# Shaping an antibody against an RTX toxin-activating acyltransferase

The target is an RTX toxin-activating lysine-acyltransferase, a bacterial enzyme that attaches fatty acyl groups to a toxin precursor. The site spans helices, strands and loops, mixing aromatic side chains with arginines.

Target sequence: MQPNTVDAQALGLAMQLLFKTDRKRFSIAAAYVWLWPAIRLGQLVTIEDEDGVWTGYALWAYLTPETANHLVLQDPPFLPISDWNEGDQLWILDFVAIPGHHRRLARALRHRLRPHFKQAHRLVRDKTGAMLGTKTYTLRKDG

Starting antibody Fv: VH: QVQLVQSGAEVKKPGASVKVSCKAFGYTKNDYIIHWVRQAPGQGLEWVGWIIFVNGNTNYAQKFQGRVTMTRDTSISTAYMELSRLRSDDTAVYYCARDPVSSLKEIIWGQGTMVTVSS VL: DIQMTQSPSSVSASVGDRVTIACRASESVDGFLNWYQQRPGKAPQLLIYAADELGSGVPSRFSGSGSGTDFTLTINSLQPEDFATYYCQQLYKAPFTFGGGTKLEIK

Folding the sequences together gives this model.
Amino acid sequence: MQPNTVDAQALGLAMQLLFKTDRKRFSIAAAYVWLWPAIRLGQLVTIEDEDGVWTGYALWAYLTPETANHLVLQDPPFLPISDWNEGDQLWILDFVAIPGHHRRLARALRHRLRPHFKQAHRLVRDKTGAMLGTKTYTLRKDG
Amino acid sequence: QVQLVQSGAEVKKPGASVKVSCKAFGYTKNDYIIHWVRQAPGQGLEWVGWIIFVNGNTNYAQKFQGRVTMTRDTSISTAYMELSRLRSDDTAVYYCARDPVSSLKEIIWGQGTMVTVSS
Amino acid sequence: DIQMTQSPSSVSASVGDRVTIACRASESVDGFLNWYQQRPGKAPQLLIYAADELGSGVPSRFSGSGSGTDFTLTINSLQPEDFATYYCQQLYKAPFTFGGGTKLEIK
């Protein structure tokens, strides 16, 4: 599928951000595998400076328990675009900000997700990339 | 540039049902939430519920549980709200509002649909 | 349910005036509060989200403040198009209740 101009521009802004972070050593393939599906589906939030340049992003998918379990067990993890929206579980797949902006990104993400989602999940890995488990964040305690 | 267009006004008798549609026009993606809000004549705004457009999950205000059903058709970018067992105090303008998860500052509202319930 | 109380219920003011509208929640809503403007016969429009952030295209004469239970919408230097009804809404806990509204009328 050909990206439209808006989606290609978003990918460019994401890459500009990655150059400013620990992620500057990502291969193009690794960046593309996670960023492109999120951009195509519109499943990301950004924070920006006054000029509209991205200073952070977070991206997510809606997974079935089966897909989430499969993702947890894979090394390296892989999620086909067809699987991004098949379930009810909100999974944060990436969270990236320039130094000093992580709290701002977390607040933005919380304000967008908490009104409509009770929980968010993410993968937990050690420094070597080995899977340690998952983490579930409670966004709301009531129903 | 996104615009929400709702179906036309409806006149119903008590006990009937109504189904209001809300279609999105312009460049849009499926990761947004449609809220339904109503406003009785001369009254304030009342939240009815929401639907997550991408997966169809819903949350209804307790007041409407059992009488409201929210659905969507992703192929035509349209959300629906059906309210059953209508009574005269359901007379209101029913609004849809799009809350794009990717951009908080771009919440937009449809033009509203008047539903009149009278004997 | 979280009850949202707006005050005053109406206010008369002149073009150029500064107006402050209050919204109080029956329990903490943190910063999960939106403000909307509704002109007569029109749908509501977003003014403020997250208590103090301007919506897209909203003039800077509008501002929001507050957290927890007490919130304020301020309109500096009223313009003729600002005469409308204003609503707050909490998004902290469903049902996402609105305040009763504040009607701003020309004096």
């Amino acid at each position: 599928m050909q990206p439209n101009t808006v989606d290609a521009q978003a990918l460019g802004l994401a890459m500009q951000l990655l150059f400013k972070t620990d992620r500057k050593r990502f291969s193009i393939a690794a960046a593309y595998v996670w960023l492109w599906p999120a951009i195509r589906l519109g499943q990301l939030v950004t924070i920006e400076d006054e000029d509209g340049v991205w200073t952070g992003y977070a991206l997510w998918a809606y997974l079935t328990p089966e897909t989430a379990n499969h993702l947890v067990l894979q090394d390296p993890p892989f999620l086909p675009i067809s699987d991004w929206n098949e379930g009810d579980q909100l999974w944060i797949l990436d969270f990236v900000a320039i130094p000093g902006h992580h709290r701002r990104l977390a607040r933005a993400l919380r304000h967008r997700l908490r009104p409509h989602f009770k929980q968010a999940h993410r993968l937990v890995r050690d420094k070597t990339g080995a899977m340690l488990g998952t983490k579930t964040y409670t966004l709301r305690k009531d129903g | 540039q996104v615009q929400l267009v709702q179906s036309g006004a409806e006149v119903k008798k008590p006990g009937a049902s109504v189904k209001v549609s809300c279609k999105a026009f312009g460049y849009t993606k499926n990761d947004y939430i449609i809220h339904w809000v109503r406003q009785a004549p001369g009254q304030g705004l009342e939240w009815v519920g929401w639907i997550i457009f991408v997966n169809g999950n819903t949350n209804y205000a307790q007041k409407f549980q059992g009488r409201v059903t929210m659905t969507r058709d992703t192929s035509i970018s349209t959300a629906y709200m059906e309210l059953s067992r209508l009574r005269s105090d359901d007379t209101a303008v029913y609004y849809c509002a799009r809350d794009p998860v990717s951009s908080l500052k771009e919440i937009i509202w449809g033009q509203g649909t008047m539903v009149t319930v009278s004997s | 349910d979280i009850q949202m109380t707006q005050s005053p219920s109406s206010v008369s003011a002149s073009v150029g005036d500064r107006v402050t509208i209050a919204c109080r929640a029956s329990e903490s809503v943190d910063g999960f509060l939106n403000w909307y403007q509704q002109r007569p016969g029109k749908a509501p429009q977003l003014l403020i989200y997250a208590a103090d952030e301007l919506g897209s295209g909203v003039p800077s004469r509008f501002s929001g403040s507050g957290s927890g239970t007490d919130f304020t919408l301020t309109i500096n230097s009223l313009q003729p198009e600002d005469f409308a009804t204003y609503y707050c809404q909490q998004l902290y806990k469903a049902p996402f209740t609105f305040g009763g509204g504040t009607k701003l009328e020309i004096k």

Residues are numbered sequentially along each chain. All structures and effects on binding here are computed, not measured. Each design changes the parent sequence, the best so far, and replaces it only by coming out ahead.

## Heavy-chain isoleucine 33 to asparagine

Problem: What happens if this CDR-H1 side chain becomes polar?

Solution: Predicted affinity falls sharply. Isoleucine rests against target His116, whereas the asparagine design has no reliable placement. The histidine ring probably favors a nonpolar neighbor.

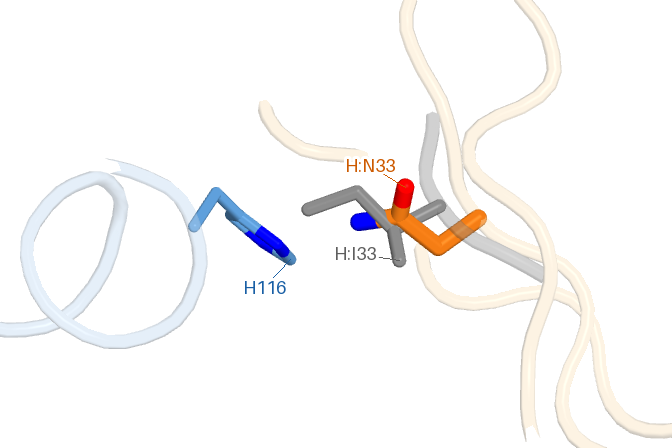
Heavy-chain isoleucine 33 to asparagine beside target His116, with the old side chain gray, the new orange and the target blue. These views use one predicted model apiece and draw its polar contacts as dashes; the text follows the consensus of the predictions, so the two can differ.

## Light-chain tyrosine 92 to threonine

Problem: Can a smaller hydroxyl-bearing residue serve in CDR-L3?

Solution: Computed binding goes far down. Tyrosine lies against target Arg114 and hydrogen-bonds to it through the backbone. Threonine's contacts are uncertain, but it keeps those backbone atoms, so the missing ring is the likelier cause.

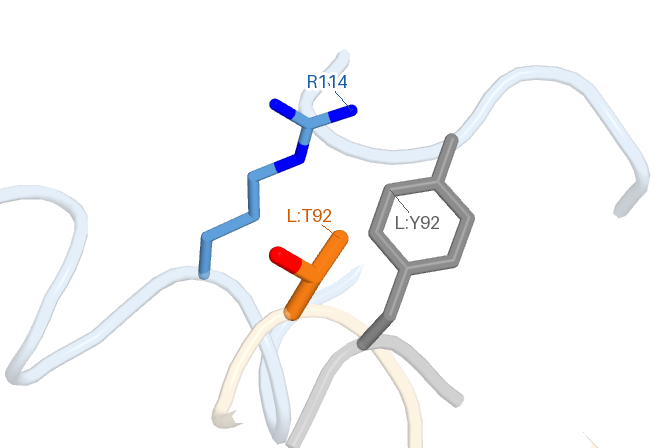
Light-chain tyrosine 92 to threonine, beside target Arg114.

## Light-chain phenylalanine 32 to tryptophan

Problem: How does a larger ring fare in CDR-L1?

Solution: It is predicted to destabilize the complex severely. Phenylalanine nestles among target Arg110, His111, Arg114 and Pro115. No dependable arrangement emerges with tryptophan, suggesting a space closely fitted to the original ring.

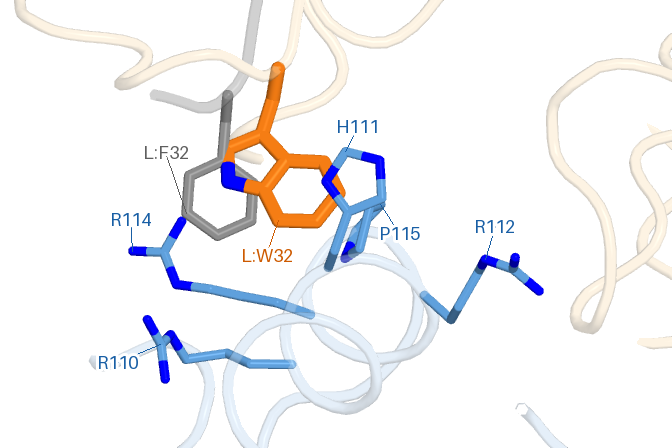
Light-chain phenylalanine 32 to tryptophan, among target Arg110, His111, Arg114 and Pro115.

## Heavy-chain aspartate 31 to isoleucine

Problem: What if hydrocarbon replaces this CDR-H1 charge?

Solution: The design comes out far behind in the prediction, its binding geometry unresolved. Aspartate touches target Gln43, Trp60 and Tyr62, hydrogen-bonding to both aromatics. Isoleucine's side chain cannot accept such bonds, which plausibly explains the loss.

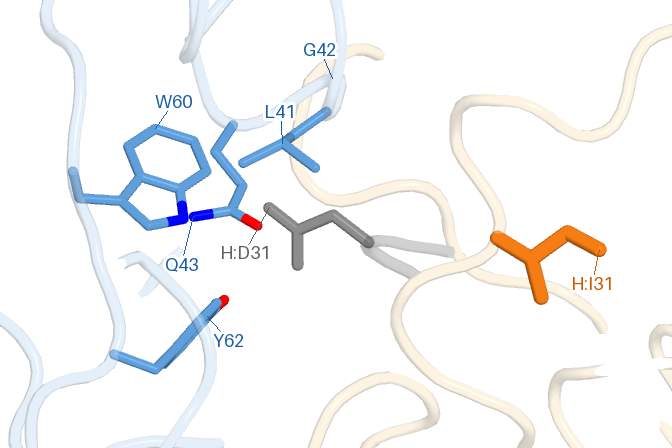
Heavy-chain aspartate 31 to isoleucine, overlaid on the parent's pose near target Gln43, Trp60 and Tyr62.

## Heavy-chain asparagine 55 to tyrosine

Problem: Does an aromatic ring suit this CDR-H2 position?

Solution: The design is expected to be a much weaker binder. Asparagine only grazes target Asp88, and tyrosine cannot be placed with confidence. So faint a contact does not explain so large a drop.

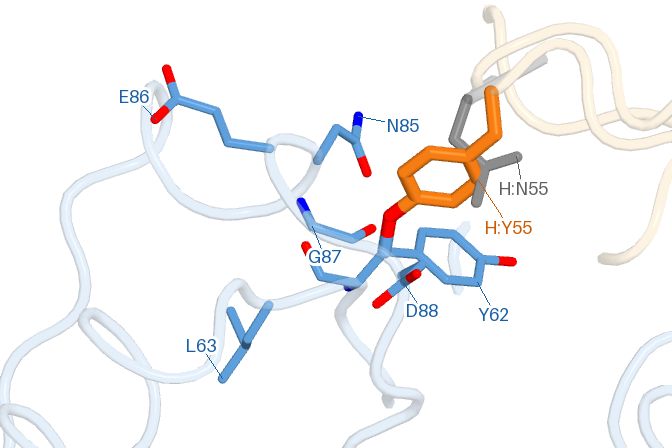
Heavy-chain asparagine 55 to tyrosine, near target Asn85, Gly87 and Asp88.

## Light-chain tyrosine 92 to aspartate

Problem: What does a negative charge do here in CDR-L3?

Solution: Predicted affinity falls steeply. Aspartate could in principle pair with target Arg114, but no convincing complex appears. Charge seems a poor substitute for tyrosine's broad face against that arginine.

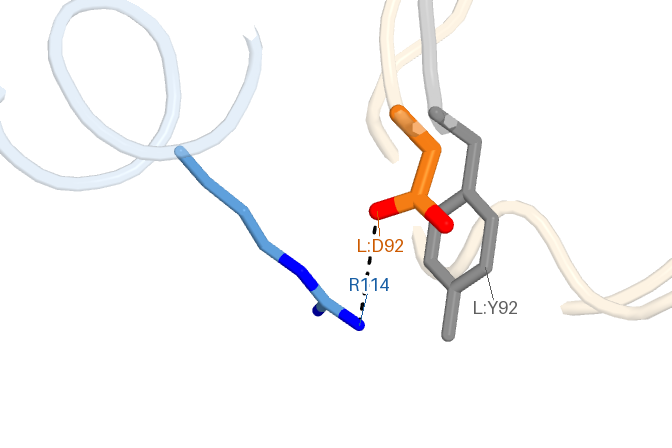
Light-chain tyrosine 92 to aspartate, beside target Arg114.

## Light-chain tyrosine 92 to valine

Problem: And what about a compact hydrophobic residue at the same position?

Solution: Computed binding again goes far down, leaving the new contacts unknown. With threonine, aspartate and valine all behind, the simplest inference is that target Arg114 favors a large, flat partner.

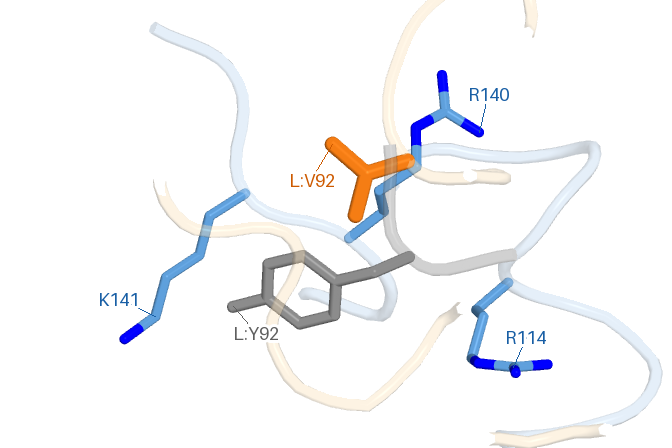
Light-chain tyrosine 92 to valine, near target Arg114, Arg140 and Lys141.

## Heavy-chain lysine 29 to arginine

Problem: Are these positive residues interchangeable in CDR-H1?

Solution: Arginine comes out behind in the prediction. Lysine forms a salt bridge with target Asp7, hydrogen-bonds to the backbone of Ile39 and lies along Arg40 and Leu41. Arginine's placement is uncertain; its broader tip may not match that geometry.

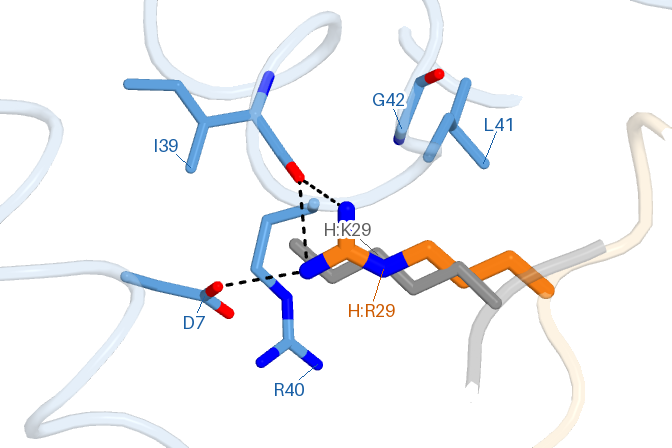
Heavy-chain lysine 29 to arginine, near target Asp7, Ile39, Arg40 and Leu41.

## Heavy-chain valine 54 to alanine

Problem: What follows from trimming this CDR-H2 side chain?

Solution: The change is predicted to destabilize the complex greatly. Valine sits against target Tyr62 and Asn85. Alanine yields no trustworthy pose and probably offers too little nonpolar surface.

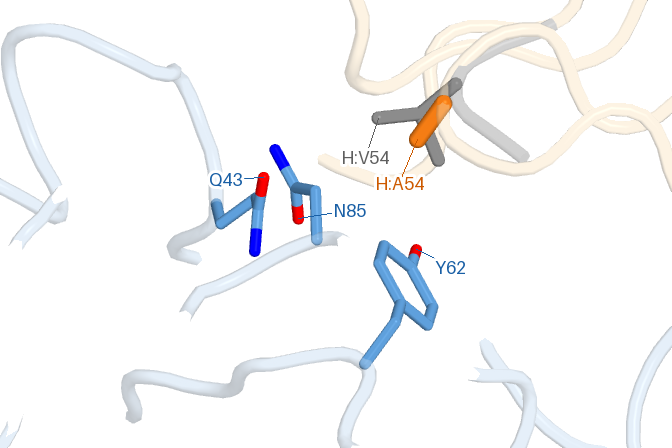
Heavy-chain valine 54 to alanine, near target Gln43, Tyr62 and Asn85.

## Heavy-chain valine 54 to glutamate

Problem: How does a longer, charged residue fare there?

Solution: Predicted affinity falls a long way, and the new contacts cannot be established. Together with alanine, this suggests that target Tyr62 and Asn85 suit valine's compact, nonpolar bulk.

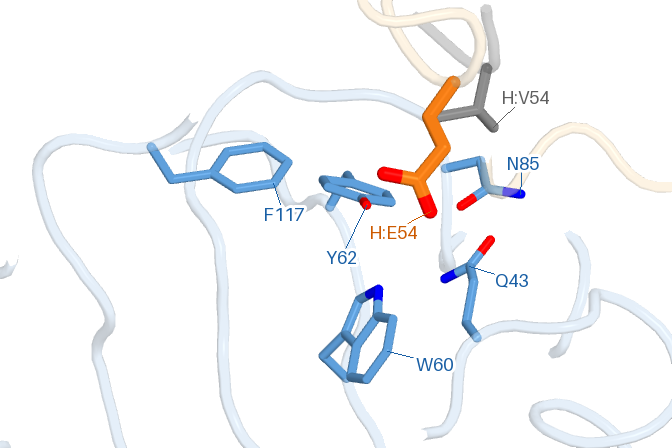
Heavy-chain valine 54 to glutamate, overlaid on the parent's pose near target Tyr62 and Asn85.

## Light-chain phenylalanine 32 to leucine

Problem: Can an aliphatic side chain take over in CDR-L1?

Solution: A far weaker binder is expected, with no secure docking. Leucine stays hydrophobic but may not reproduce phenylalanine's fit among target Arg110, His111, Arg114 and Pro115. Since tryptophan also loses, size and shape both appear to matter.

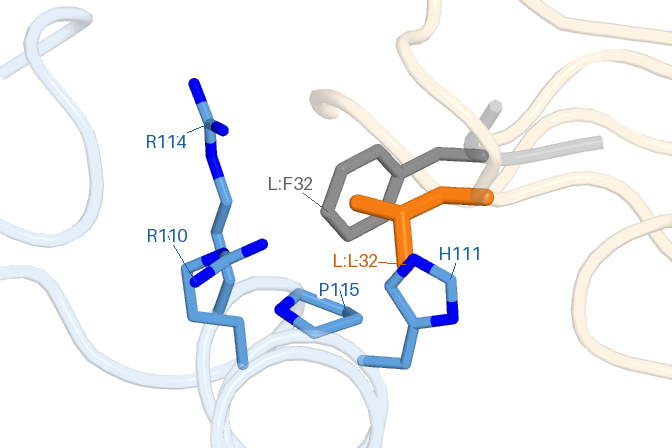
Light-chain phenylalanine 32 to leucine, among target Arg110, His111, Arg114 and Pro115.

## Heavy-chain valine 101 to methionine

Problem: What does a longer, flexible side chain do in CDR-H3?

Solution: Predicted affinity rises sharply. Valine touches target Trp60; methionine keeps that contact, reaches Phe117 and hydrogen-bonds through its own backbone to Arg112. Heavy-chain Leu104 also gains contact with target His111. The extra length probably fills space between the aromatic rings. Methionine enters the parent sequence.

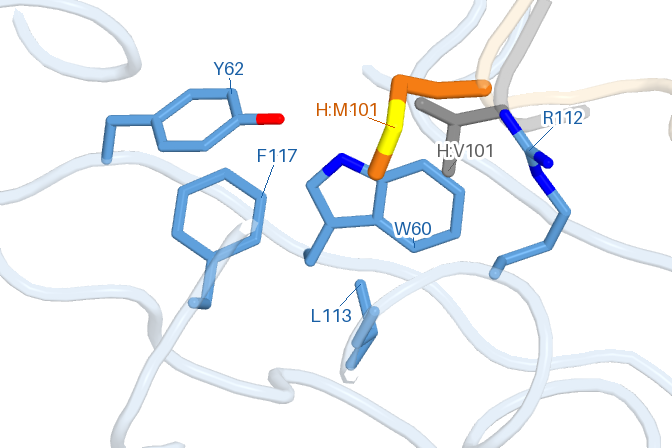
Heavy-chain valine 101 to methionine, near target Trp60, Arg112 and Phe117.

## Light-chain glycine 31 to aspartate

Problem: What if this CDR-L1 position acquires an acidic side chain?

Solution: Computed binding goes up. Glycine only brushes target His111, while aspartate presses against it, hydrogen-bonds to it and forms a salt bridge with target Arg107. Complementing this basic helix likely helps.

Hydrogen bonds also appear between heavy-chain Trp50 and target His116, and between the light-chain Ala50 backbone and target Arg107. Heavy-chain Ser102 meets target Gly42, although heavy-chain Tyr27 leaves target Pro3 and heavy-chain Met101 loses its backbone bond. The change is kept.

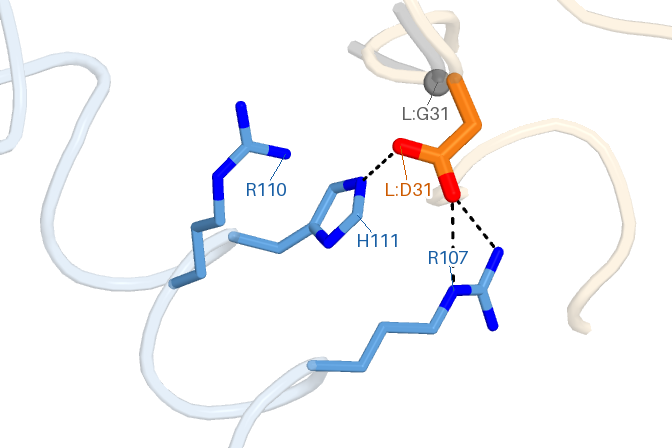
Light-chain glycine 31 to aspartate, near target Arg107, Arg110 and His111.

## Heavy-chain isoleucine 52 to leucine

Problem: Does moving a side-chain branch matter in CDR-H2?

Solution: Leucine is predicted to stabilize the complex. Isoleucine contacts target Phe117; leucine contacts both Phe117 and Tyr62, though heavy-chain Ser102 parts from target Gly42. Branching farther from the backbone seems to fit these rings better. Leucine joins the parent sequence.

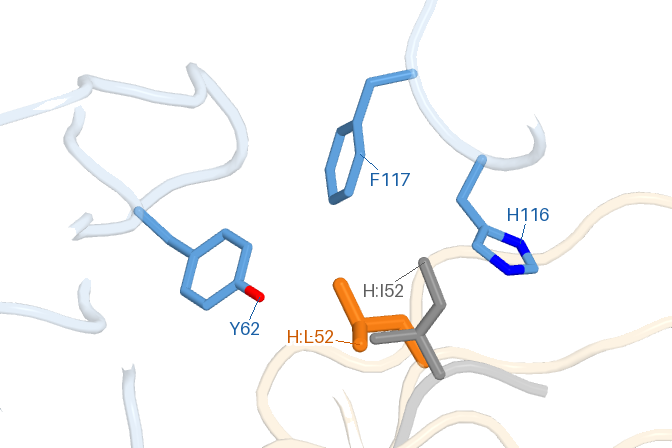
Heavy-chain isoleucine 52 to leucine, near target Tyr62, His116 and Phe117.

## What the predictions favor

The best design combines heavy-chain valine 101 to methionine, light-chain glycine 31 to aspartate and heavy-chain isoleucine 52 to leucine. It comes out far ahead of the start in the prediction, with a confidently modelled interface.

Final sequence: VH: QVQLVQSGAEVKKPGASVKVSCKAFGYTKNDYIIHWVRQAPGQGLEWVGWILFVNGNTNYAQKFQGRVTMTRDTSISTAYMELSRLRSDDTAVYYCARDPMSSLKEIIWGQGTMVTVSS VL: DIQMTQSPSSVSASVGDRVTIACRASESVDDFLNWYQQRPGKAPQLLIYAADELGSGVPSRFSGSGSGTDFTLTINSLQPEDFATYYCQQLYKAPFTFGGGTKLEIK

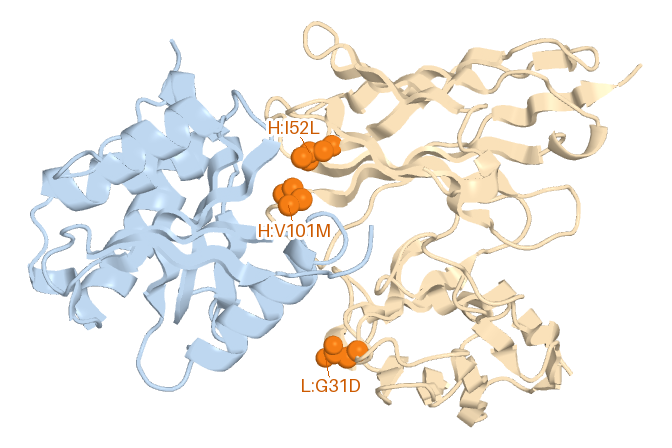
The final complex, target pale blue and binder pale orange, with side chains that differ from the start as orange spheres.

Against target Trp60, Tyr62, His116 and Phe117, the predictions favor well-fitted hydrophobic residues: heavy-chain Ile33, Leu52, Val54 and the long Met101. They also favor polar anchors nearby, with heavy-chain Asp31 accepting hydrogen bonds and heavy-chain Lys29 pairing with target Asp7.

Along the target's basic helix, they favor acids and rings. In the final model, light-chain Asp31, Asp52 and Glu53 pair with target Arg107, light-chain Asp30 with target Arg110, and heavy-chain Asp99 with target Arg112; of these, only position 31 is varied. Light-chain Phe32 and Tyr92 supply flat surfaces against target Arg114.

The predictions discourage removing either ring or enlarging light-chain Phe32. In the heavy chain, they argue against polarity at 33, hydrocarbon at 31, arginine at 29, a smaller or acidic residue at 54, and a bulky ring at 55.